User: The target is deoxyribose-phosphate aldolase from the Terrabacteria group.

Target sequence: MIDLKTMSVERFAKVFDMAILAPETQEEAIREGCRQAREYNIAAFYTTPCWTSVVAEALEGSDVKVGAAISFPYGTLTSEMKMAEIDDALKNGATAIDMVINIGALKDGNIDLVKKEIQGQVEKCHNRNALCKTILEIGTLTDKEIAVATRTACECGVDYVKTGTGANILPNEHQLQIMRDYMSDGAKMKFSGIPRQFQLAACLRMIELGVELIGTRSAIQLIDQYKKYLAEKNKE

Starting nanobody, numbered sequentially along the chain: EVQLVESGGGLVQPGRSLTLSCAASGFPVSTEITGWYRQAPGKQRELVAAIYRGGKEYADSVKGRFTISRDNAKNSIYLQMNSLRPEDTALYYCAALSFRVLKLYWGQGTQVTVSS

Here is the predicted structure of the unmutated complex.
């Protein structure tokens, strides 16, 4: 749990997994994003697998994790292709892996398939000393489905359970609370889908609710805003 | 039903002050993220100020001149605008973000015109 009363700018920067995931992204944008991520010392920089080796090179020697988004945003690759995509990203230097579950399988009650994919993700990530983060897309799920998916991911040994992709139905506070209630002590929460308005306030609200990582395109802007926010708060 | 109703806009001379009010219904201002946006002609809406349980936030262009506050008993938020400039001329919107339903609410806006 992050203590909002004592959170420094440097600590706030480590809340952010910055992402550039648009399909039209060019190498120049990836390298500039990595430069900013290194400068601000954020938690991780995420991209699609075709850019993973470029990110690994650009972040060499820094504390910033090399993040890869797997079967993103739909989770609809076959289990075999999800595992191959993870292997490729790790081979290319990824140090953190976000994989979207098979949402349809979860809704059909095929928990064995969902569990097997998460177990494969955990095994591959931890064999390479990489962070394992599993995306549940809880905005599309019922309360029972959130509970089952959260419990399953935690039992598999994920490092983070992530609310969603930002590309589908965004979660609400009730859904986040269900996920929180079914978290185990060994896993942490990651949130994506901060609304466009009031972004700083929304981030601080998510941290208050127990979120430890936030996925966003706006990490740099938010860190700069927080610095100004702290300066104003310290005046009174 | 959530409603936000702004008041207090008008025509003022540069250097003068105005206070905008926003009466909220359908949710308590104490528990949500609330604030003010403005839109000048031909421009996009921009954040002016926000207030939430953890504190207050201001746009750089208004910092030191504008103050956001709230009155939980009246379920209202306020924007005190001091040292007004012609570039503060805009339609000012009260806004609220509710995480309970993941929805952003807007008022109809109140016009502020700063002109000699």

Advisor: Every structure and binding outcome here comes from prediction, and none from measurement.

User: Is binding impaired by G35E+Y58F in the nanobody?

Advisor: Yes, it is predicted to be impaired. G35E puts an acidic side chain where CDR1 had none, and Y58F removes a hydroxyl from CDR2. Neither design has a reliable pose on the target, so contacts cannot say which substitution is responsible. The starting design remains the current lead.

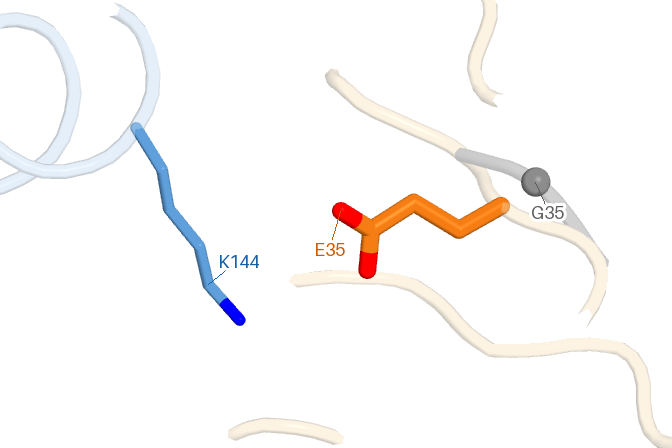
G35E near target K144, with the old binder laid onto the new pose, the old side chain gray, the new one orange and target residues blue. In every panel, a dashed line is a polar contact in that particular model; the discussion ignores those that don't recur across predictions.

User: Say whether G35A hurts or helps binding to the target.

Advisor: It hurts, according to the prediction. Alanine adds only a methyl group at this CDR1 position. Glycine may be useful for its small size or backbone freedom, but the placement is too uncertain to tell.

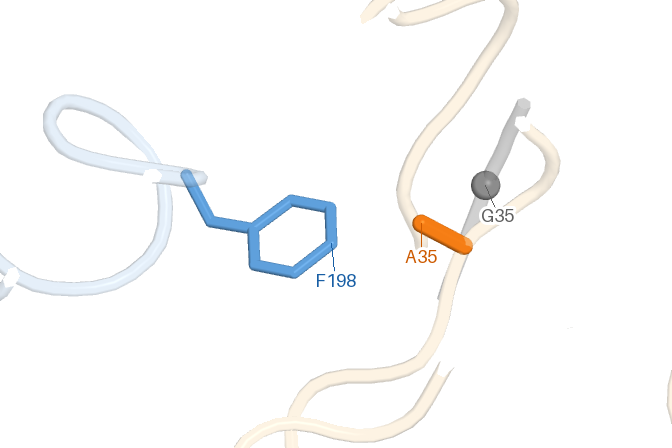
G35A in the binder, shown with target F198.

User: Does L97P weaken binding?

Advisor: Yes, it is expected to. Proline replaces a branched hydrophobic side chain in CDR3, restricts the backbone and removes its amide hydrogen. Any of these could be costly, though neither design docks clearly enough to show a lost contact.

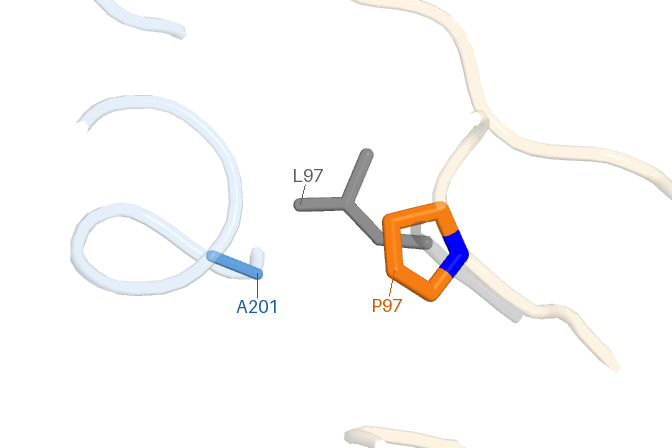
L97P beside target A201, with the old binder laid onto the new pose.

User: Would A95Y hurt how this binder sticks to the target?

Advisor: Yes, it's predicted to hurt. A methyl group at the base of CDR3 becomes a large aromatic ring. Crowding is a possible cause, but there is no dependable pose to check it against.

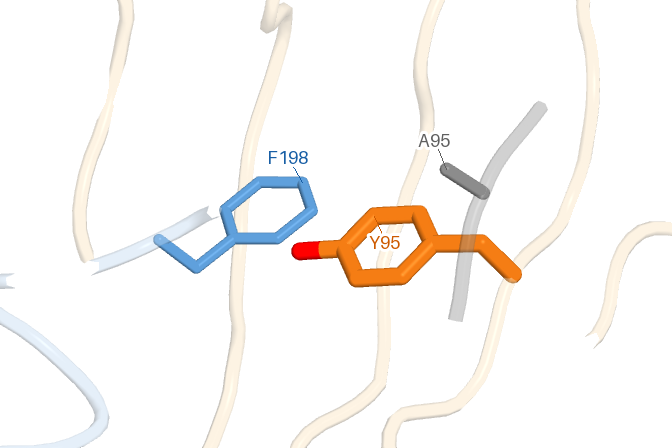
A95Y in the binder, shown with target F198.

User: Does I33L reduce binding to the target?

Advisor: Yes, it reduces predicted binding. This CDR1 side chain keeps its size and hydrophobicity while its branch moves one carbon outward. That suggests shape matters here, although the contacts are unresolved.

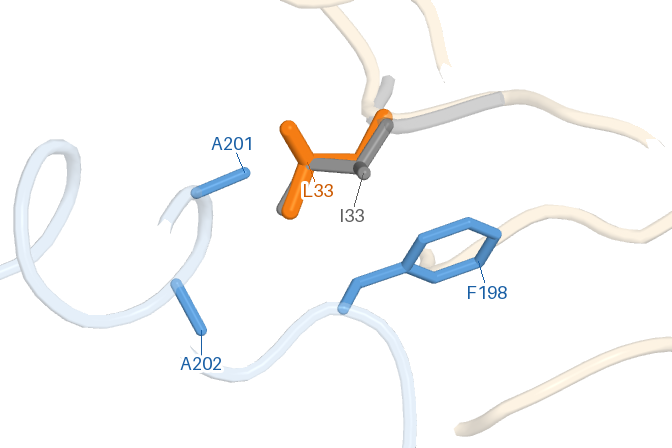
I33L with target F198, A201 and A202.

User: Is binding impaired by Y52K+A95L?

Advisor: Yes, modelled binding is impaired. CDR2 trades an aromatic ring for a flexible, positively charged chain, and the base of CDR3 gains bulk. With both changed together and no settled pose, their effects cannot be separated.

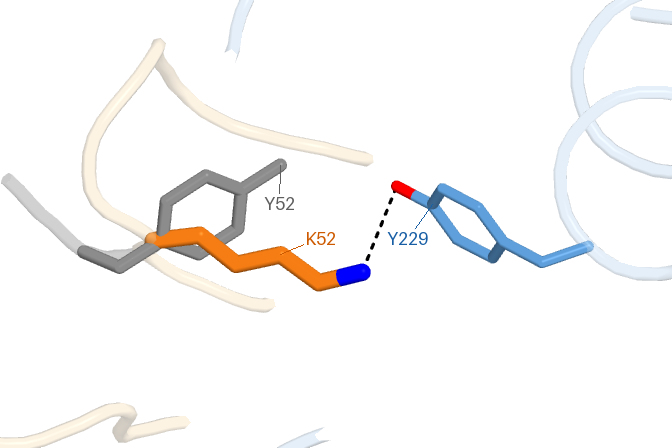
Y52K near target Y229, with the old binder laid onto the new pose.

User: Say whether I33D hurts or helps.

Advisor: It is predicted to hurt. Aspartate puts a short, negatively charged group in place of a hydrophobic one in CDR1. Burying that charge would be costly, but the uncertain docking leaves this a guess.

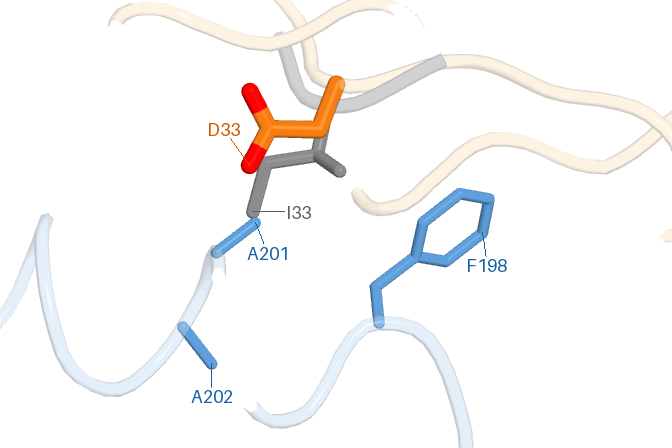
I33D with target F198, A201 and A202.

User: Does F99P+L104N weaken binding?

Advisor: Yes, in the prediction it does. CDR3 loses an aromatic ring to proline and a leucine to a polar amide. The binder still has no clear placement, and neither substitution can be blamed alone.

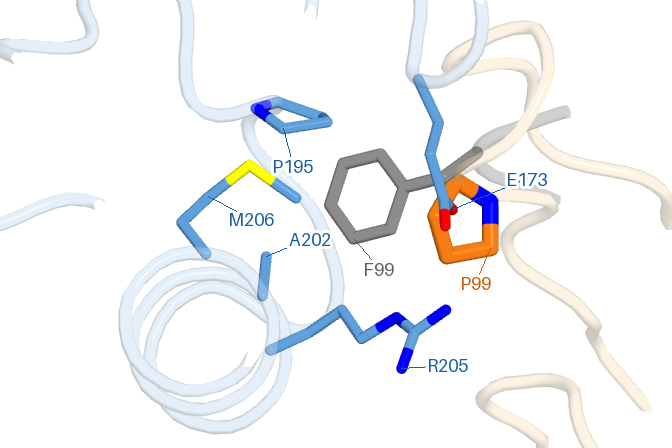
F99P with target E173, P195, A202, R205 and M206.

User: Would I33K hurt how the binder sticks?

Advisor: Yes, it's expected to hurt, again without a trustworthy pose. Lysine joins leucine and aspartate in falling behind isoleucine at this CDR1 position. A preference for a hydrophobic side chain that branches close to the backbone would fit all three.

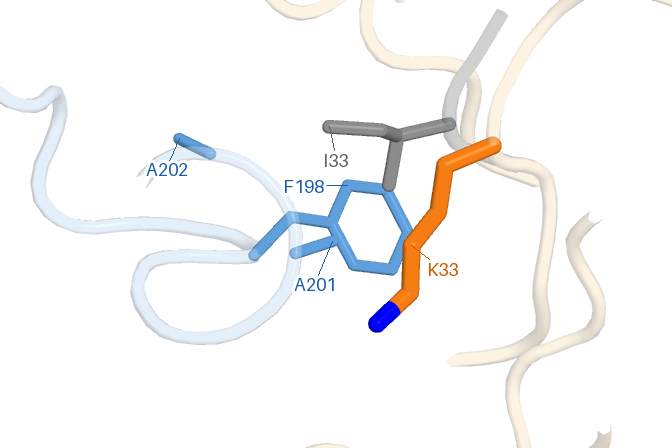
I33K with target F198, A201 and A202.

User: Does E57R reduce binding?

Advisor: Yes, computed binding drops. The substitution reverses a charge in CDR2 and lengthens the side chain, but no reliable contacts explain the result. The starting design is still the current lead.

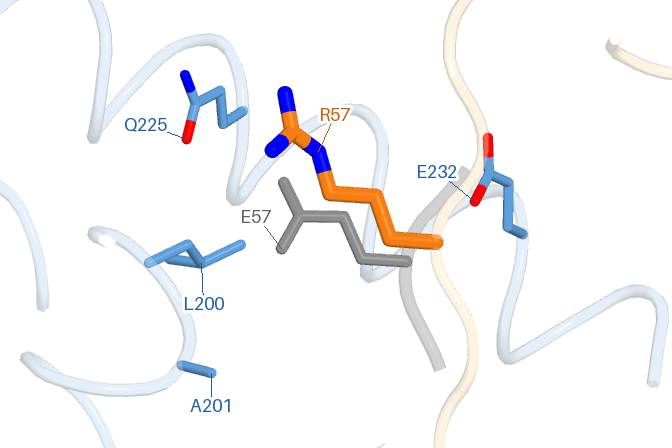
E57R with target L200, A201, Q225 and E232.

User: Is binding impaired by G35D+G54I?

Advisor: Yes, it is predicted to be impaired. One glycine becomes acidic in CDR1, and another becomes bulky and branched in CDR2. Both changes limit backbone freedom, and position 35 has also fared poorly with alanine, but the pose is too doubtful to establish a cause.

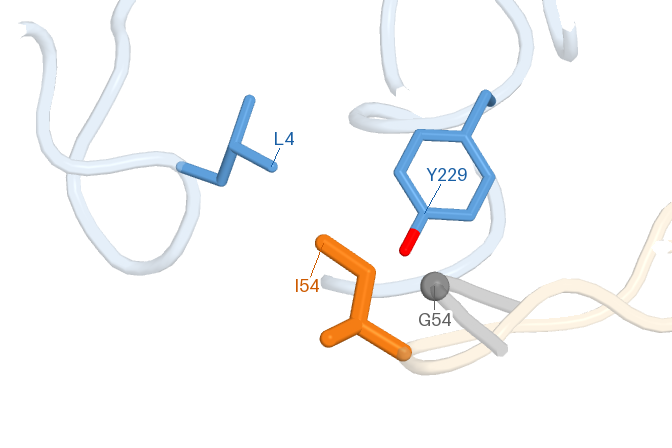
G54I with target L4 and Y229.

User: Say whether L104T hurts or helps binding.

Advisor: It helps, by a large predicted margin, and this variant becomes the current lead. With L104 the binder has no reliable placement. With threonine at this CDR3 position it takes a defined pose, in which T104 rests against target Q197 and hydrogen-bonds to it.

Threonine offers a hydroxyl that can pair with a glutamine amide, plus a methyl group for close packing, which plausibly suits this spot better than leucine does. Polarity alone may not suffice, though the earlier L104N is no clean test because it comes with F99P.

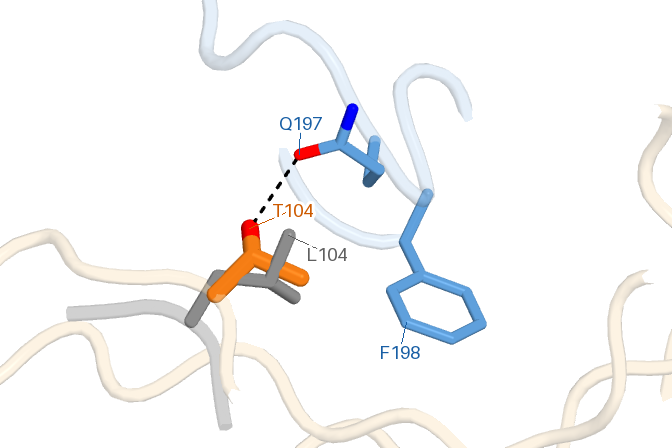
L104T with target Q197 and F198.

User: On that background, does E57Y+F99Y weaken binding?

Advisor: Yes, it is predicted to. In CDR2, E57 touches target L200, while Y57 also reaches A201, L204 and Y229. In CDR3, Y99 keeps the backbone hydrogen bond that F99 makes with target E173 and still lies against A202, R205 and M206, but it exchanges L209 for P195.

Other binder residues shift too. I33 gains target A202, and Y52 leaves target L204 for R205 and a hydrogen bond to E208. G54 loses its backbone hydrogen bond to target Y229, and L102 loses target P171. The added hydroxyl at 99 may be unwelcome in a largely nonpolar site, but neither substitution is tested alone. The current lead keeps only L104T.

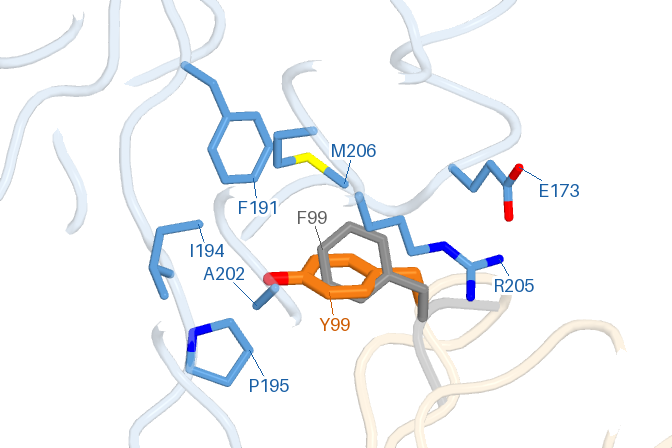
F99Y with target E173, F191, I194, P195, A202, R205 and M206.

User: Would G55I+E57L hurt how the binder sticks?

Advisor: No, it's predicted to help, actually. Both positions are in CDR2. G55 has no consistent contact with the target, whereas I55 lies against target L204 and Y229. L57 keeps the contact that glutamate has with target L200 and adds A201 and Y229.

Nearby, binder I33 gains target A202, and binder Y52 moves off target A201 and L204 to touch and hydrogen-bond with R205. The backbone hydrogen bond from binder G54 to target Y229 is lost. Covering this hydrophobic patch with aliphatic side chains probably outweighs that loss, though the credit belongs to the pair. Both join L104T in the current lead.

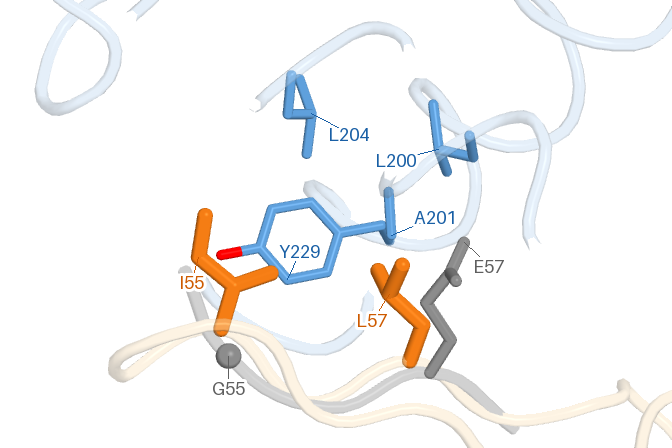
G55I+E57L with target L200, A201, L204 and Y229.

User: Does L102M reduce binding to the target?

Advisor: No, it increases predicted binding. Leucine and methionine at this CDR3 position touch the same target loop residues, L170, P171 and N172. Elsewhere, binder Y52 regains target L204, binder F99 gains target L209 and loses P195, and binder D60 loses its packing against target K228.

Since the partners of position 102 are unchanged, they do not explain the gain by themselves. The flexible, unbranched methionine may follow the loop's surface more comfortably. L102M is carried forward in the current lead.

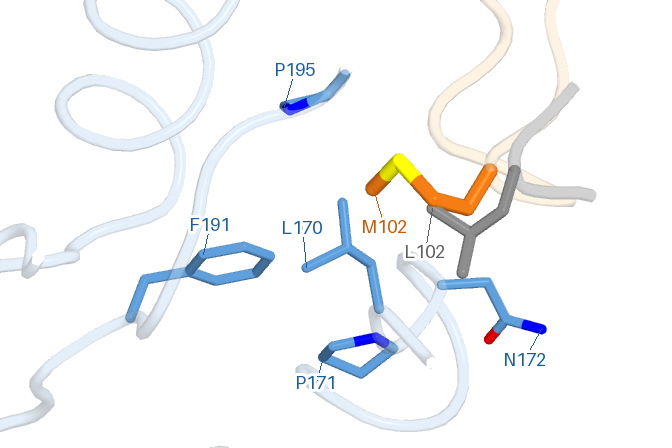
L102M with target L170, P171, N172, F191 and P195.

User: Is binding impaired by I33K when it is made in this lead?

Advisor: Yes, the prediction has it severely impaired. I33 in CDR1 sits against target F198, A201 and A202, and lysine keeps F198 and A201 but loses A202. Binder L47 also loses target F198, and binder Y52 gives up its packing with target R205 and its hydrogen bond to E208.

New contacts from Y52 to target A201 and Y229, and from binder I55 to target E232, do not compensate. The likely problem is a charge pressed against a nonpolar surface, unsettling its neighbors, which agrees with the poor showing of both charges at 33 in the starting design. The current lead keeps I33.

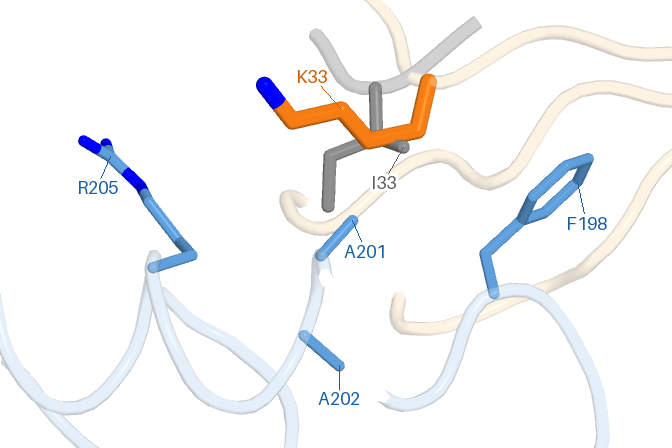
I33K with target F198, A201, A202 and R205.

User: Say whether M102F hurts or helps.

Advisor: It hurts modelled binding. In CDR3, phenylalanine keeps target L170 but leaves P171 and N172 for F191 and P195, while binder R53 gains packing against target E208. The rigid ring seems to trade a good fit along the loop for less useful contacts. With methionine ahead of both leucine and phenylalanine, flexibility may count for more than hydrophobic bulk here. The current lead keeps M102.

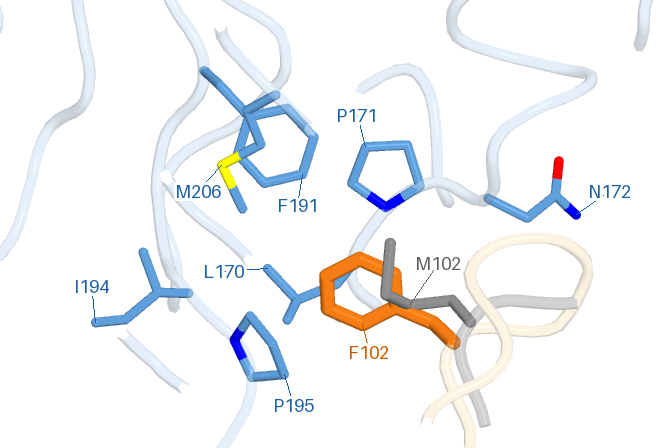
M102F with target L170, P171, N172, F191, I194, P195 and M206.

User: Which design ranks best overall?

Advisor: The variant carrying G55I+E57L+L102M+L104T. It is predicted to bind far better than the starting design, and its interface is modelled with confidence.

Its sequence: EVQLVESGGGLVQPGRSLTLSCAASGFPVSTEITGWYRQAPGKQRELVAAIYRGIKLYADSVKGRFTISRDNAKNSIYLQMNSLRPEDTALYYCAALSFRVMKTYWGQGTQVTVSS

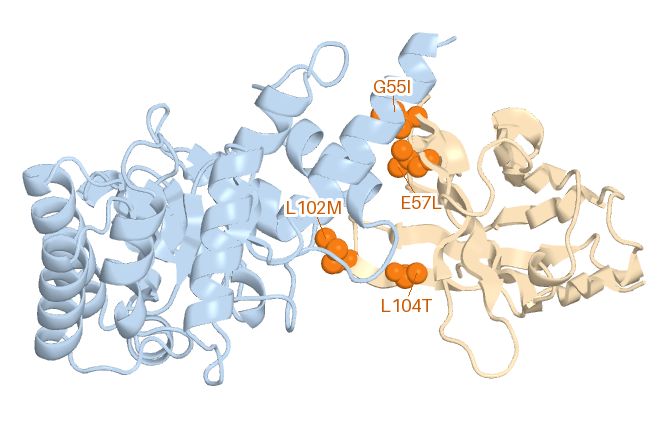
The whole final complex, with the target pale blue, the binder pale orange and the side chains that differ from the start as orange spheres.

User: What does this target want from a binder?

Advisor: The predictions favor a hydrophobic center with polar partners around it. Target F198 is the hub, surrounded by binder I33, Y37, L47, A50, A95 and L97, with Y37 also hydrogen-bonding to its backbone. Next to it, target Q197 touches binder Y37 and W106 and favors a small hydrogen-bonding side chain at 104, where threonine gives the largest predicted gain.

The target patch of L200, A201, L204 and Y229 favors aliphatic side chains at binder 55 and 57, taken as a pair. The target loop from L170 to N172 favors flexible methionine at 102. Binder F99 lays its ring against target A202, R205, M206 and L209 while its backbone pairs with E173.

Around these, binder Y52 hydrogen-bonds to target E208, and binder R53 and D60 form salt bridges with target E208 and K228, respectively. Neither bridge is tested by substitution, and R53 also lies near the like charge of target R205.

The predictions disfavor a charge at binder 33, where even leucine falls short of isoleucine, and an aromatic ring at 102. On weaker structural evidence, they also favor keeping G35 and A95 small, avoiding proline at 97 and avoiding arginine at 57.